Target, a bacterial methyltransferase type 12 domain-containing protein: MVEETYFVKTKVANKYDGYIGENIPFYWPALNFIGKSVSEYFSDKDALDCIEIGSGSANLSITVSQYIRLRSLLLLDHSAPFLEIAKQKLSETPSVQITPILKHASFLSDDWQNDIEPNSKDLILSSLTLDHIADDEEFLSLLKKLQSLLKKGGCFVTAEKCASSSNTTKSWQSFAKMIHIRGENNLKNNFKNASEIEAWKHHNFTEDILRPFSDVWTLVEKAGLTVEYAGGVPLPEPENLNYDTFYELNKIRSFTRQEVFSSEQAFGVAILICKK

Starting design, a 76-residue minibinder: SKLEKALKEFVFLVFDFSQKNEEELAESINKIIMKYGGKEIGEEALEELEKIMSPILNEEEKEKLKKAIEKVKELL

A model of the two together, with the target as the first chain:
């Protein structure tokens, strides 16, 4: 969301996919892992009714469509430019045979779901978008809305950045170093000068919320969902995180509840599959 | 706590090191201290600042931070 907001404000939304692929090594592996996992979860279904919240350019929905057919797709995003890019990309995606419904709204608004039938969706998706929700009660309220929209047996699947459950300070240190490393890469590839990189780094940090993975798990359960899978890519401790080690992070690992609730490392991506 | 909030914001100082001299960095540190508790947390915050930043910084940046901390002590 922070990076999407940046690209919207700077009118360069069409460059987002190239940028994110260069700067987050585990990004595409995480999306493909979700697509495969969703197809396995719904192995007895021909097609899914799906929502992606905070969809951006719809990379997660497109990726999922390569693993299982979508019967319907609603894209919810506050950025009209991103929704137009998503529409174009989906029209060019052979695995997508349907026309998406585009909803230009914030998922934090009170009424975005009013015209959607309860218990009507198989799958709700989000990636790298929920970390802007600072208030736990607001996050829980959203999760309850998502739960109400899911069919029995449907699932909510999310990929987000998360702090460790036991050492928030170490998580912020790892996260800051990761952003610092990404900034150096961006200076080489995407930005004209150091001043632009520093502004981007500050923007990225001041708008992100790094919620403990265990808190996300707990809030999901409070909303009436069950965690069927937890996994992701942990970040090394700051002392062990450098340019080479960061850009080699691409292997999705599974975590038990105890591993999540006792974790000492931040998660560059944390993946939950949450069943209704 | 006020101290925990200040320490979290100190982590973000890594982005100031390339654009600020020692005096400007000291000003940034002092603003964070004043934002969250002023002199009530100042000595403890400075003692912890180097520890919290050390894993993020290279050796040149650590030396710059040490000098900035000394300048902040003069302001408190």
């Amino acid at each position: 969301m922070v990076e999407e907001t940046y690209f919207v404000k700077t009118k360069v939304a069409n460059k987002y996919d190239g940028y994110i692929g260069e700067n987050i090594p585990f990004y595409w592996p995480a999306l493909n892992f979700i697509g495969k996992s969703v197809s396995e979860y719904f192995s007895d279904k021909d097609a899914l009714d799906c929502i992606e919240i905070g969809s951006g350019s719809a990379n997660l929905s497109i990726t999922v469509s390569q693993y299982i057919r979508l019967r319907s797709l609603l894209l919810l995003d506050h950025s009209a430019p991103f929704l137009e890019i998503a529409k174009q990309k989906l029209s060019e995606t052979p695995s997508v045979q349907i026309t998406p419904i585009l909803k230009h709204a914030s998922f934090l608004s009170d009424d975005w779901q009013n015209d959607i039938e309860p218990n009507s969706k198989d799958l709700i998706l989000s990636s790298l978008t929920l970390d802007h929700i600072a208030d736990d009660e607001e996050f829980l309220s959203l999760l309850k809305k998502l739960q109400s929209l899911l069919k029995k047996g449907g699932c909510f699947v999310t990929a987000e950045k998360c702090a460790s459950s036991s050492n928030t300070t170490k998580s912020w240190q790892s996260f800051a170093k990761m952003i610092h490393i990404r900034g150096e890469n961006n200076l080489k590839n995407n930005f004209k000068n150091a001043s632009e990189i520093e502004a981007w780094k500050h923007h990225n940090f001041t708008e992100d919320i790094l919620r403990p993975f265990s808190d996300v798990w707990t809030l999901v359960e409070k909303a009436g969902l069950t965690v069927e899978y937890a996994g992701g890519v942990p970040l090394p401790e700051p002392e062990n995180l450098n340019y080479d080690t960061f850009y080699e992070l691409n292997k999705i690992r599974s975590f038990t509840r105890q591993e999540v609730f006792s974790s000492e490392q931040a998660f560059g991506v944390a993946i939950l599959i949450c069943k209704k | 706590s006020k101290l925990e909030k200040a320490l979290k914001e100190f982590v973000f100082l890594v982005f100031d090191f390339s654009q600020k001299n020692e005096e400007e960095l000291a000003e940034s540190i002092n603003k964070i201290i004043m934002k969250y508790g002023g002199k009530e947390i100042g000595e403890e915050a400075l003692e912890e600042l180097e520890k919290i930043m050390s894993p993020i910084l290279n050796e040149e940046e650590k030396e710059k931070l040490k000098k900035a901390i000394e300048k902040v002590k003069e302001l408190l």

The site is a largely helical surface that mixes aromatic side chains with polar and charged ones. On binder helix 1, Lys8 and Phe12 rest against target Trp172, Val14 meets target His180, and Phe12 and Phe15 share target Phe205. Binder helix 3 forms a second patch, with Ile52 and Ile56 around target Gln173 and Pro55 against target Pro238 and Glu239. Below, residues numbered above 76 belong to the target and all others to the binder. All structures and effects on binding are computed, so they are plausible estimates rather than measurements.

## Round 1: Phe15 to Met

With Phe15 to Met in place, the target is predicted to be engaged about as well as by the current lead, the starting design. Phe15 lies against target Ile179, Lys201 and Phe205, whereas methionine keeps Lys201 and reaches Gly183 and Trp200. A flexible nonpolar chain apparently finds equivalent packing, but the mutation is not kept.

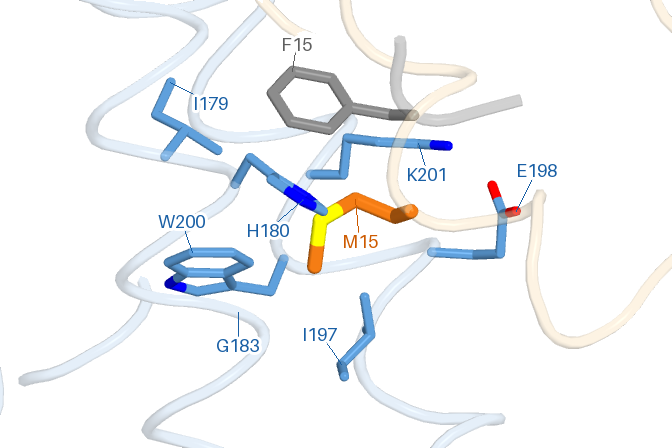
Phe15 to Met, with the old side chain gray, the new one orange and target residues blue, including Ile179, Gly183, Trp200 and Lys201. Each close-up shows one of several predicted models, with close polar atoms joined by dashes; the description keeps to bonds found in a majority of the models.

## Round 2: Asp16 to Asn, Pro55 to Ala

Asp16 to Asn and Pro55 to Ala are evaluated together, giving a binder predicted to be looser than the current lead. Asp16 only grazes target Glu198, while Pro55 sits against target Pro238 and Glu239. The variant cannot be placed reliably. Losing the proline ring or the negative charge could be responsible, and neither mutation is retained.

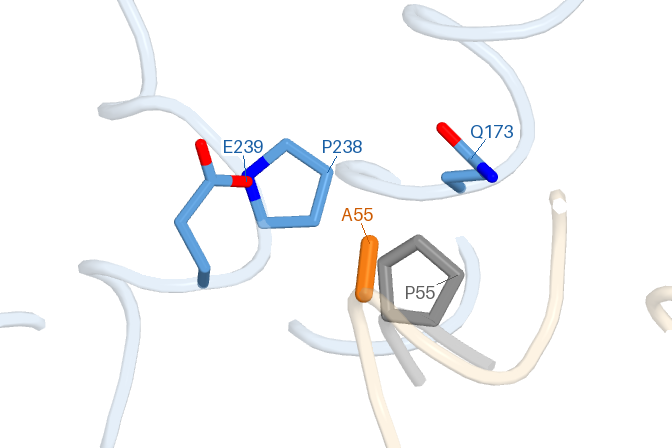
Pro55 to Ala, shown with target Gln173, Pro238 and Glu239.

## Round 3: Gln19 to Tyr, Pro55 to Lys

Were the binder to take on Gln19 to Tyr and Pro55 to Lys, essentially no change in binding would be expected. Gln19 rests on target Glu198; tyrosine hydrogen-bonds to it and reaches Ile197. Lys55 keeps target Pro238 but exchanges Glu239 for Gln173. Elsewhere, Ile56 gains target His180, Ile52 loses target Thr169 and its backbone hydrogen bond to Gln173, and Glu61 nears the like-charged target Glu184. Gains and losses may cancel, and the lead stands.

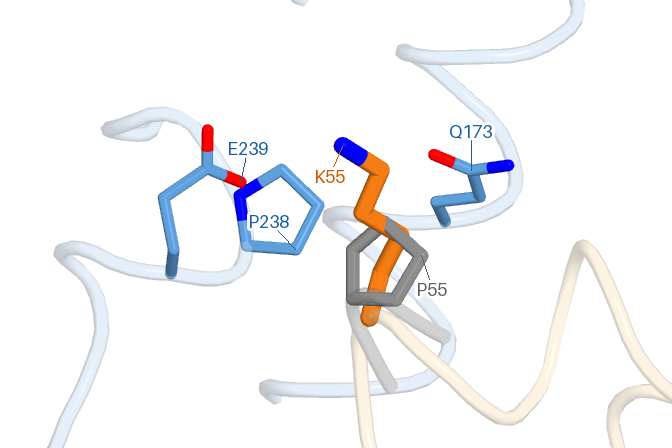
Pro55 to Lys, shown with target Gln173, Pro238 and Glu239.

## Round 4: Ser18 to Lys, Ile56 to Tyr

The binder bearing Ser18 to Lys and Ile56 to Tyr is predicted to engage the target less tightly than the current lead does. Ser18 hydrogen-bonds to target Glu198, and Ile56 lies along target Gln173 and Lys177. Either larger replacement could crowd the interface, but no dependable complex emerges to confirm this. Both are dropped.

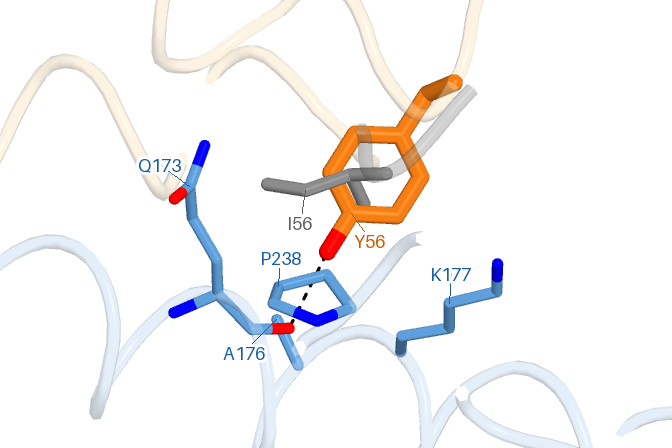
Ile56 to Tyr, shown with target Gln173, Ala176, Lys177 and Pro238.

## Round 5: Gln19 to Met, Ile56 to Phe

For Gln19 to Met with Ile56 to Phe, predicted binding deteriorates versus the current lead. The original residues touch target Glu198 and the Gln173–Lys177 patch, respectively; the new contacts are uncertain. As in round 4, an aromatic ring at position 56 accompanies a loss, suggesting a poor fit, although neither round isolates it. The pair is discarded.

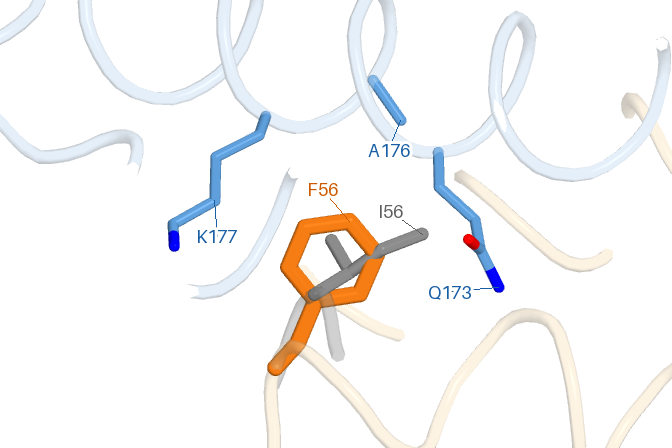
Ile56 to Phe, shown with target Gln173, Ala176 and Lys177.

## Round 6: Val11 to Phe

Against the current lead, Val11 to Phe likely ties on predicted binding. Valine scarcely reaches target Trp172 and Ala176, while phenylalanine contacts both, plus Gln173 and Phe205. The binder shifts, bringing Phe12, Phe15 and Ile56 onto target Lys201, Leu187 and His180, respectively, and drawing Ile52 off target Thr169. Accommodating the ring may offset the added packing, and it is not adopted.

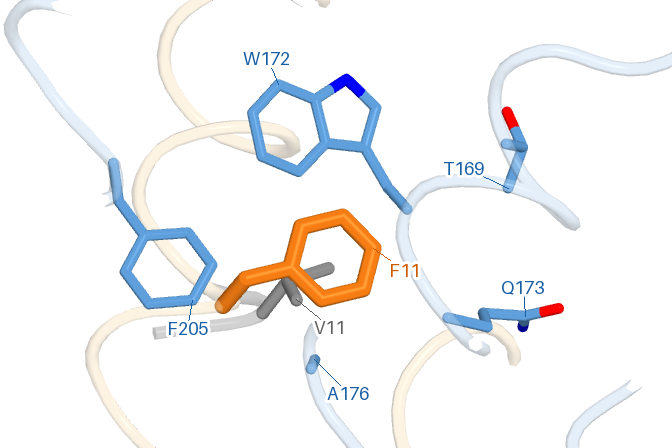
Val11 to Phe, with the old binder laid onto the new pose beside target Trp172, Gln173, Ala176 and Phe205.

## Round 7: Phe15 to Asn

With Phe15 to Asn in place, modelled engagement is worse than for the current lead, which remains. No trustworthy pose is found. A short polar amide probably cannot replace the ring's packing against target Ile179, Lys201 and Phe205, whereas the longer, nonpolar methionine can compensate.

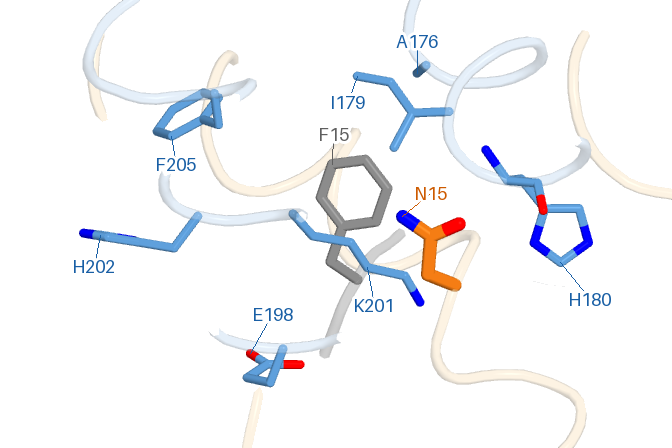
Phe15 to Asn, shown with target Ile179, His180, Lys201 and Phe205.

## Round 8: Val11 to Phe, Met34 to Ile

Here Val11 to Phe is paired with Met34 to Ile, and the result is a looser predicted binder than the current lead. Val11 only brushes target Trp172 and Ala176, Met34 on helix 2 has no consistent target contact, and the variant's placement is unresolved. Since Phe11 alone is tolerated, Ile34 is implicated, by itself or in combination, perhaps through the binder's internal packing. Neither is kept.

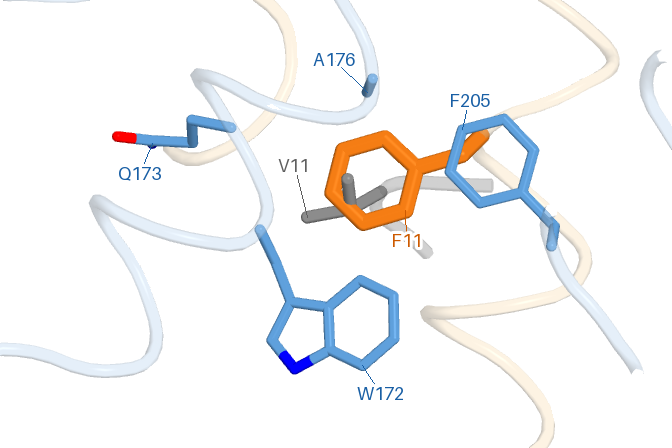
Val11 to Phe, shown with target Trp172, Gln173, Ala176 and Phe205.

## Round 9: Phe15 to Tyr

Were the binder to adopt Phe15 to Tyr, the expected result would be a loss of binding. Tyrosine adds only a hydroxyl to the ring lying against target Ile179, Lys201 and Phe205, yet the binder no longer docks convincingly. That polar group may lack room or a hydrogen-bonding partner. Phenylalanine stays.

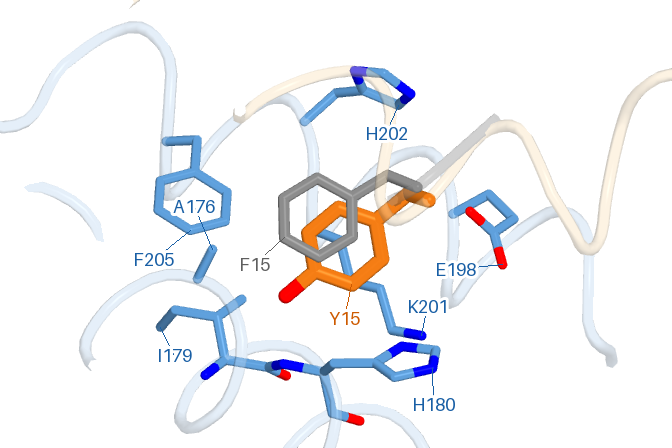
Phe15 to Tyr, with the variant laid onto the earlier design's pose beside target Ile179, His180, Lys201 and Phe205.

## Round 10: Val11 to Ile

The binder bearing Val11 to Ile is predicted to engage the target more tightly than the current lead does. Valine's glancing contact with target Trp172 and Ala176 gives way to packing against Trp172 and Gln173. One extra carbon seems to close a gap without the repositioning seen with phenylalanine. This variant becomes the lead.

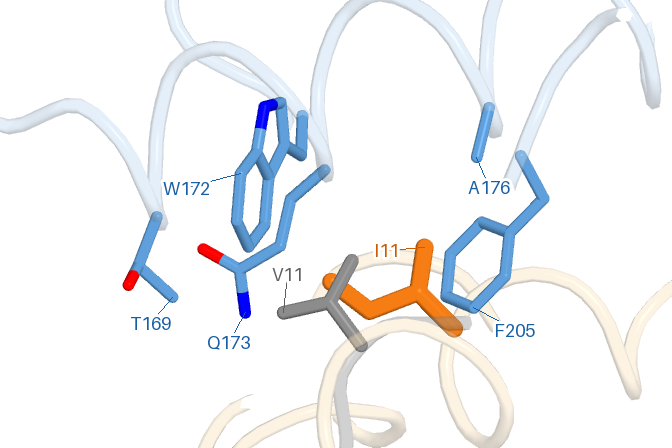
Val11 to Ile, shown with target Trp172, Gln173 and Ala176.

## Round 11: Glu61 to Lys

With Glu61 to Lys, computed binding weakens relative to the current lead. Glu61, on helix 4, hydrogen-bonds to target His180, while the lysine variant has no reliable bound arrangement. A carboxylate can accept a hydrogen bond from histidine and a charged lysine side chain cannot, which may explain the loss. Glu61 is retained.

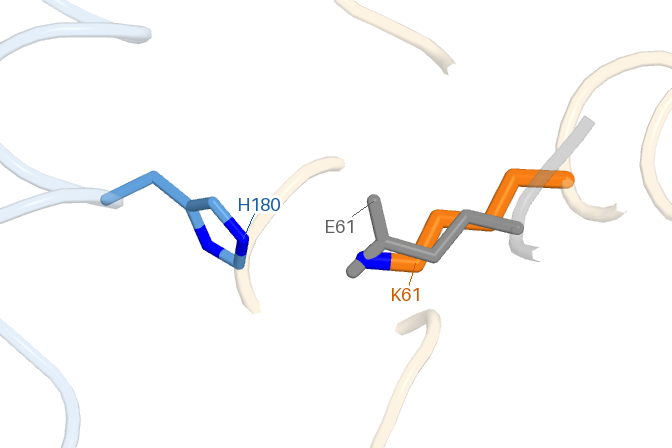
Glu61 to Lys, shown with target His180.

## Round 12: Ile56 to Met

Against the current lead, Ile56 to Met likely wins on predicted binding. Both residues lie against target Gln173 and Lys177, and Phe15 gains target Ala176, so the contacts explain little. An unbranched, flexible chain may follow these long target side chains better than isoleucine or a rigid ring does, and methionine also suits helices. Met56 joins Ile11 in the lead.

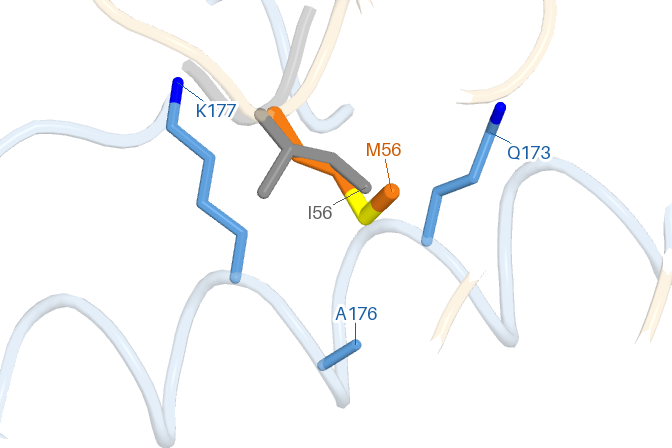
Ile56 to Met, shown with target Gln173, Ala176 and Lys177.

## Round 13: Ile11 to Tyr, Phe15 to Met

With Ile11 to Tyr and Phe15 to Met in place, the target is predicted to be engaged far worse than by the current lead. Ile11 contacts target Trp172 and Gln173, and Phe15 now spans target Ala176, Ile179, His180, Trp200, Lys201 and Phe205. The variant yields no credible pose. Methionine's neutrality in round 1 casts suspicion on the bulky, hydroxyl-bearing Tyr11, but the lead has changed and both may contribute. Both are rejected.

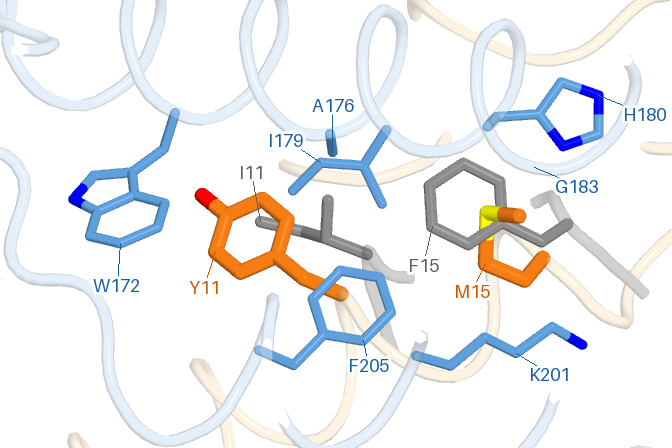
Ile11 to Tyr and Phe15 to Met, shown with target Trp172, Ala176, His180, Lys201 and Phe205.

## Round 14: Phe12 to Gln

The mutation under evaluation is Phe12 to Gln, and it gives a tighter predicted binder than the current lead. Phe12 leans on target Phe205; glutamine preserves that contact while touching and hydrogen-bonding to target His202. Ile11, Phe15 and Asp16 gain target Phe205, His202 and Glu198, respectively. Meanwhile Val14 leaves target Ala176 and His180, and Pro55 loses a backbone hydrogen bond to target Lys177. An amide plausibly suits this partly polar spot, and Gln12 is carried forward.

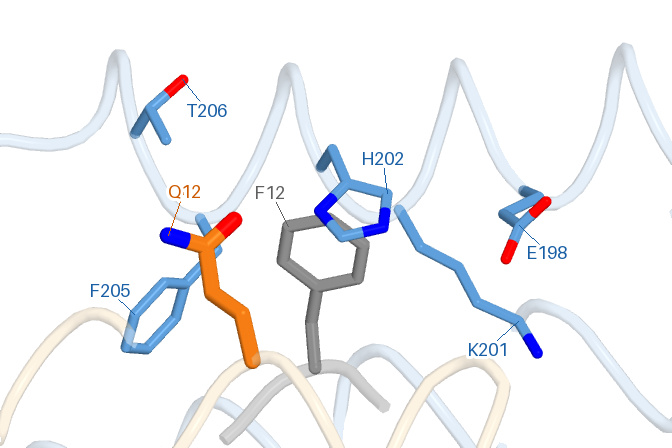
Phe12 to Gln, shown with target Glu198, Lys201, His202 and Phe205.

## Round 15: Phe15 to Tyr

Were the current lead to take on Phe15 to Tyr, a large loss of binding would be expected. Phe15 is surrounded by target Ala176, Ile179, His180, Lys201, His202 and Phe205, with a backbone hydrogen bond to Lys201. As in round 9, the tyrosine variant cannot be positioned with confidence, supporting the inference that a hydroxyl fits poorly here. The lead is unchanged.

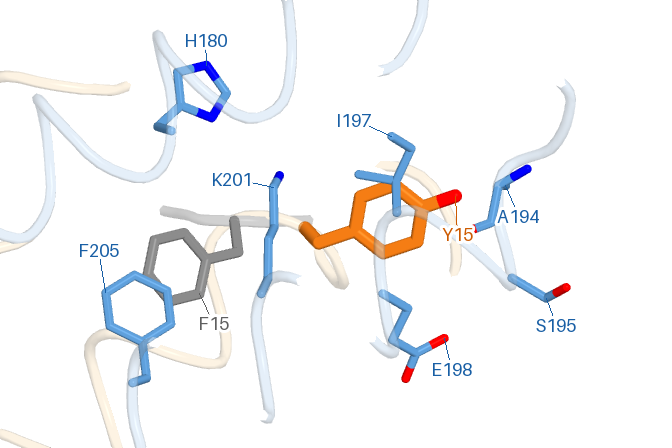
Phe15 to Tyr, shown with target His180, Ile197, Lys201 and Phe205.

## Round 16: Ser18 to Thr, Gln19 to Leu

The binder bearing Ser18 to Thr and Gln19 to Leu is modelled as engaging the target more tightly than the current lead does. In that lead, neither original residue holds a persistent target contact. Thr18 hydrogen-bonds to target His180 and Glu184, and Leu19 settles against target Leu187, Ile197 and Lys201. The binder shifts: Val14 regains target Ala176 and His180, Phe15 reaches target Gly183, Ile11 leaves target Phe205, and Gln12 leaves target His202. The hydrogen bonds and nonpolar packing may both help, but their shares cannot be separated. Both mutations are kept.

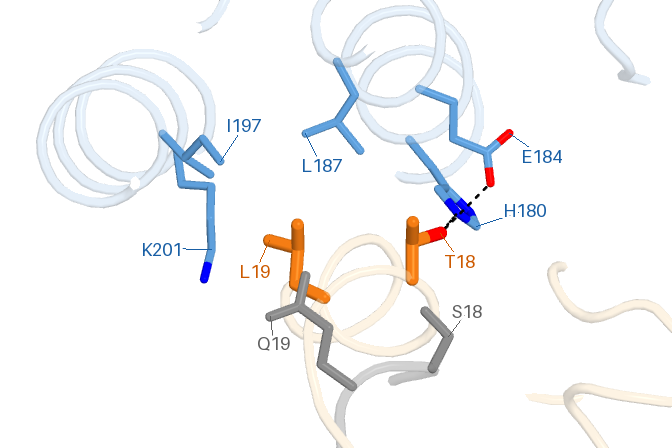
Ser18 to Thr and Gln19 to Leu, shown with target His180, Glu184, Leu187, Ile197 and Lys201.

## Final design and target preferences

The best design carries Val11 to Ile, Phe12 to Gln, Ser18 to Thr, Gln19 to Leu and Ile56 to Met. Its interface is confidently modelled, and it is predicted to bind far better than the start.

Final sequence: SKLEKALKEFIQLVFDFTLKNEEELAESINKIIMKYGGKEIGEEALEELEKIMSPMLNEEEKEKLKKAIEKVKELL

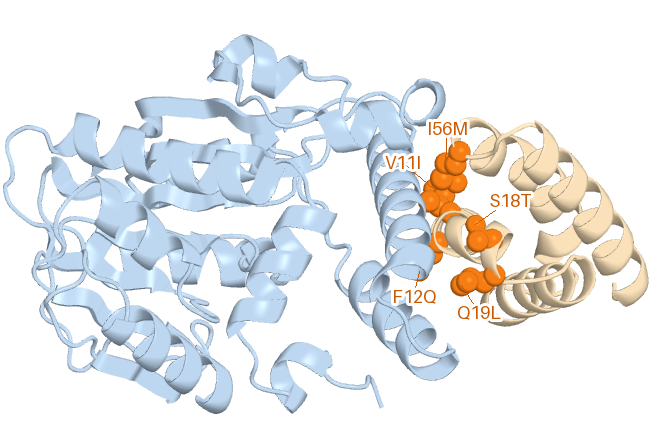
The final complex, with the target pale blue, the binder pale orange and side chains that differ from the start as orange spheres.

The predictions favor an interface centered on binder helix 1, with phenylalanine at position 15. In the final complex it lies among target His180, Gly183, Glu184, Leu187, Phe191, Trp200 and Lys201. Around this anchor, they favor a medium aliphatic residue at 11 against target Trp172 and Gln173, and glutamine at 12 beside target Phe205, although its hydrogen bond does not persist. A small hydrogen-bonding residue at 18 and a nonpolar one at 19 are favored as a pair, with threonine facing target His180 and Glu184 and leucine covering target Leu187 and Ile197. On helix 3, flexible methionine is preferred at 56, joining Ile52 and Pro55 around target Gln173.

The predictions disfavor asparagine or tyrosine at binder position 15 and lysine at 61, even though Glu61 ends up near the like-charged target Glu184. On the weaker evidence of paired mutations, they also disfavor aromatic rings at 56, tyrosine at 11 and isoleucine at 34. Overall, they reward side chains matched to the local size and polarity more than added bulk.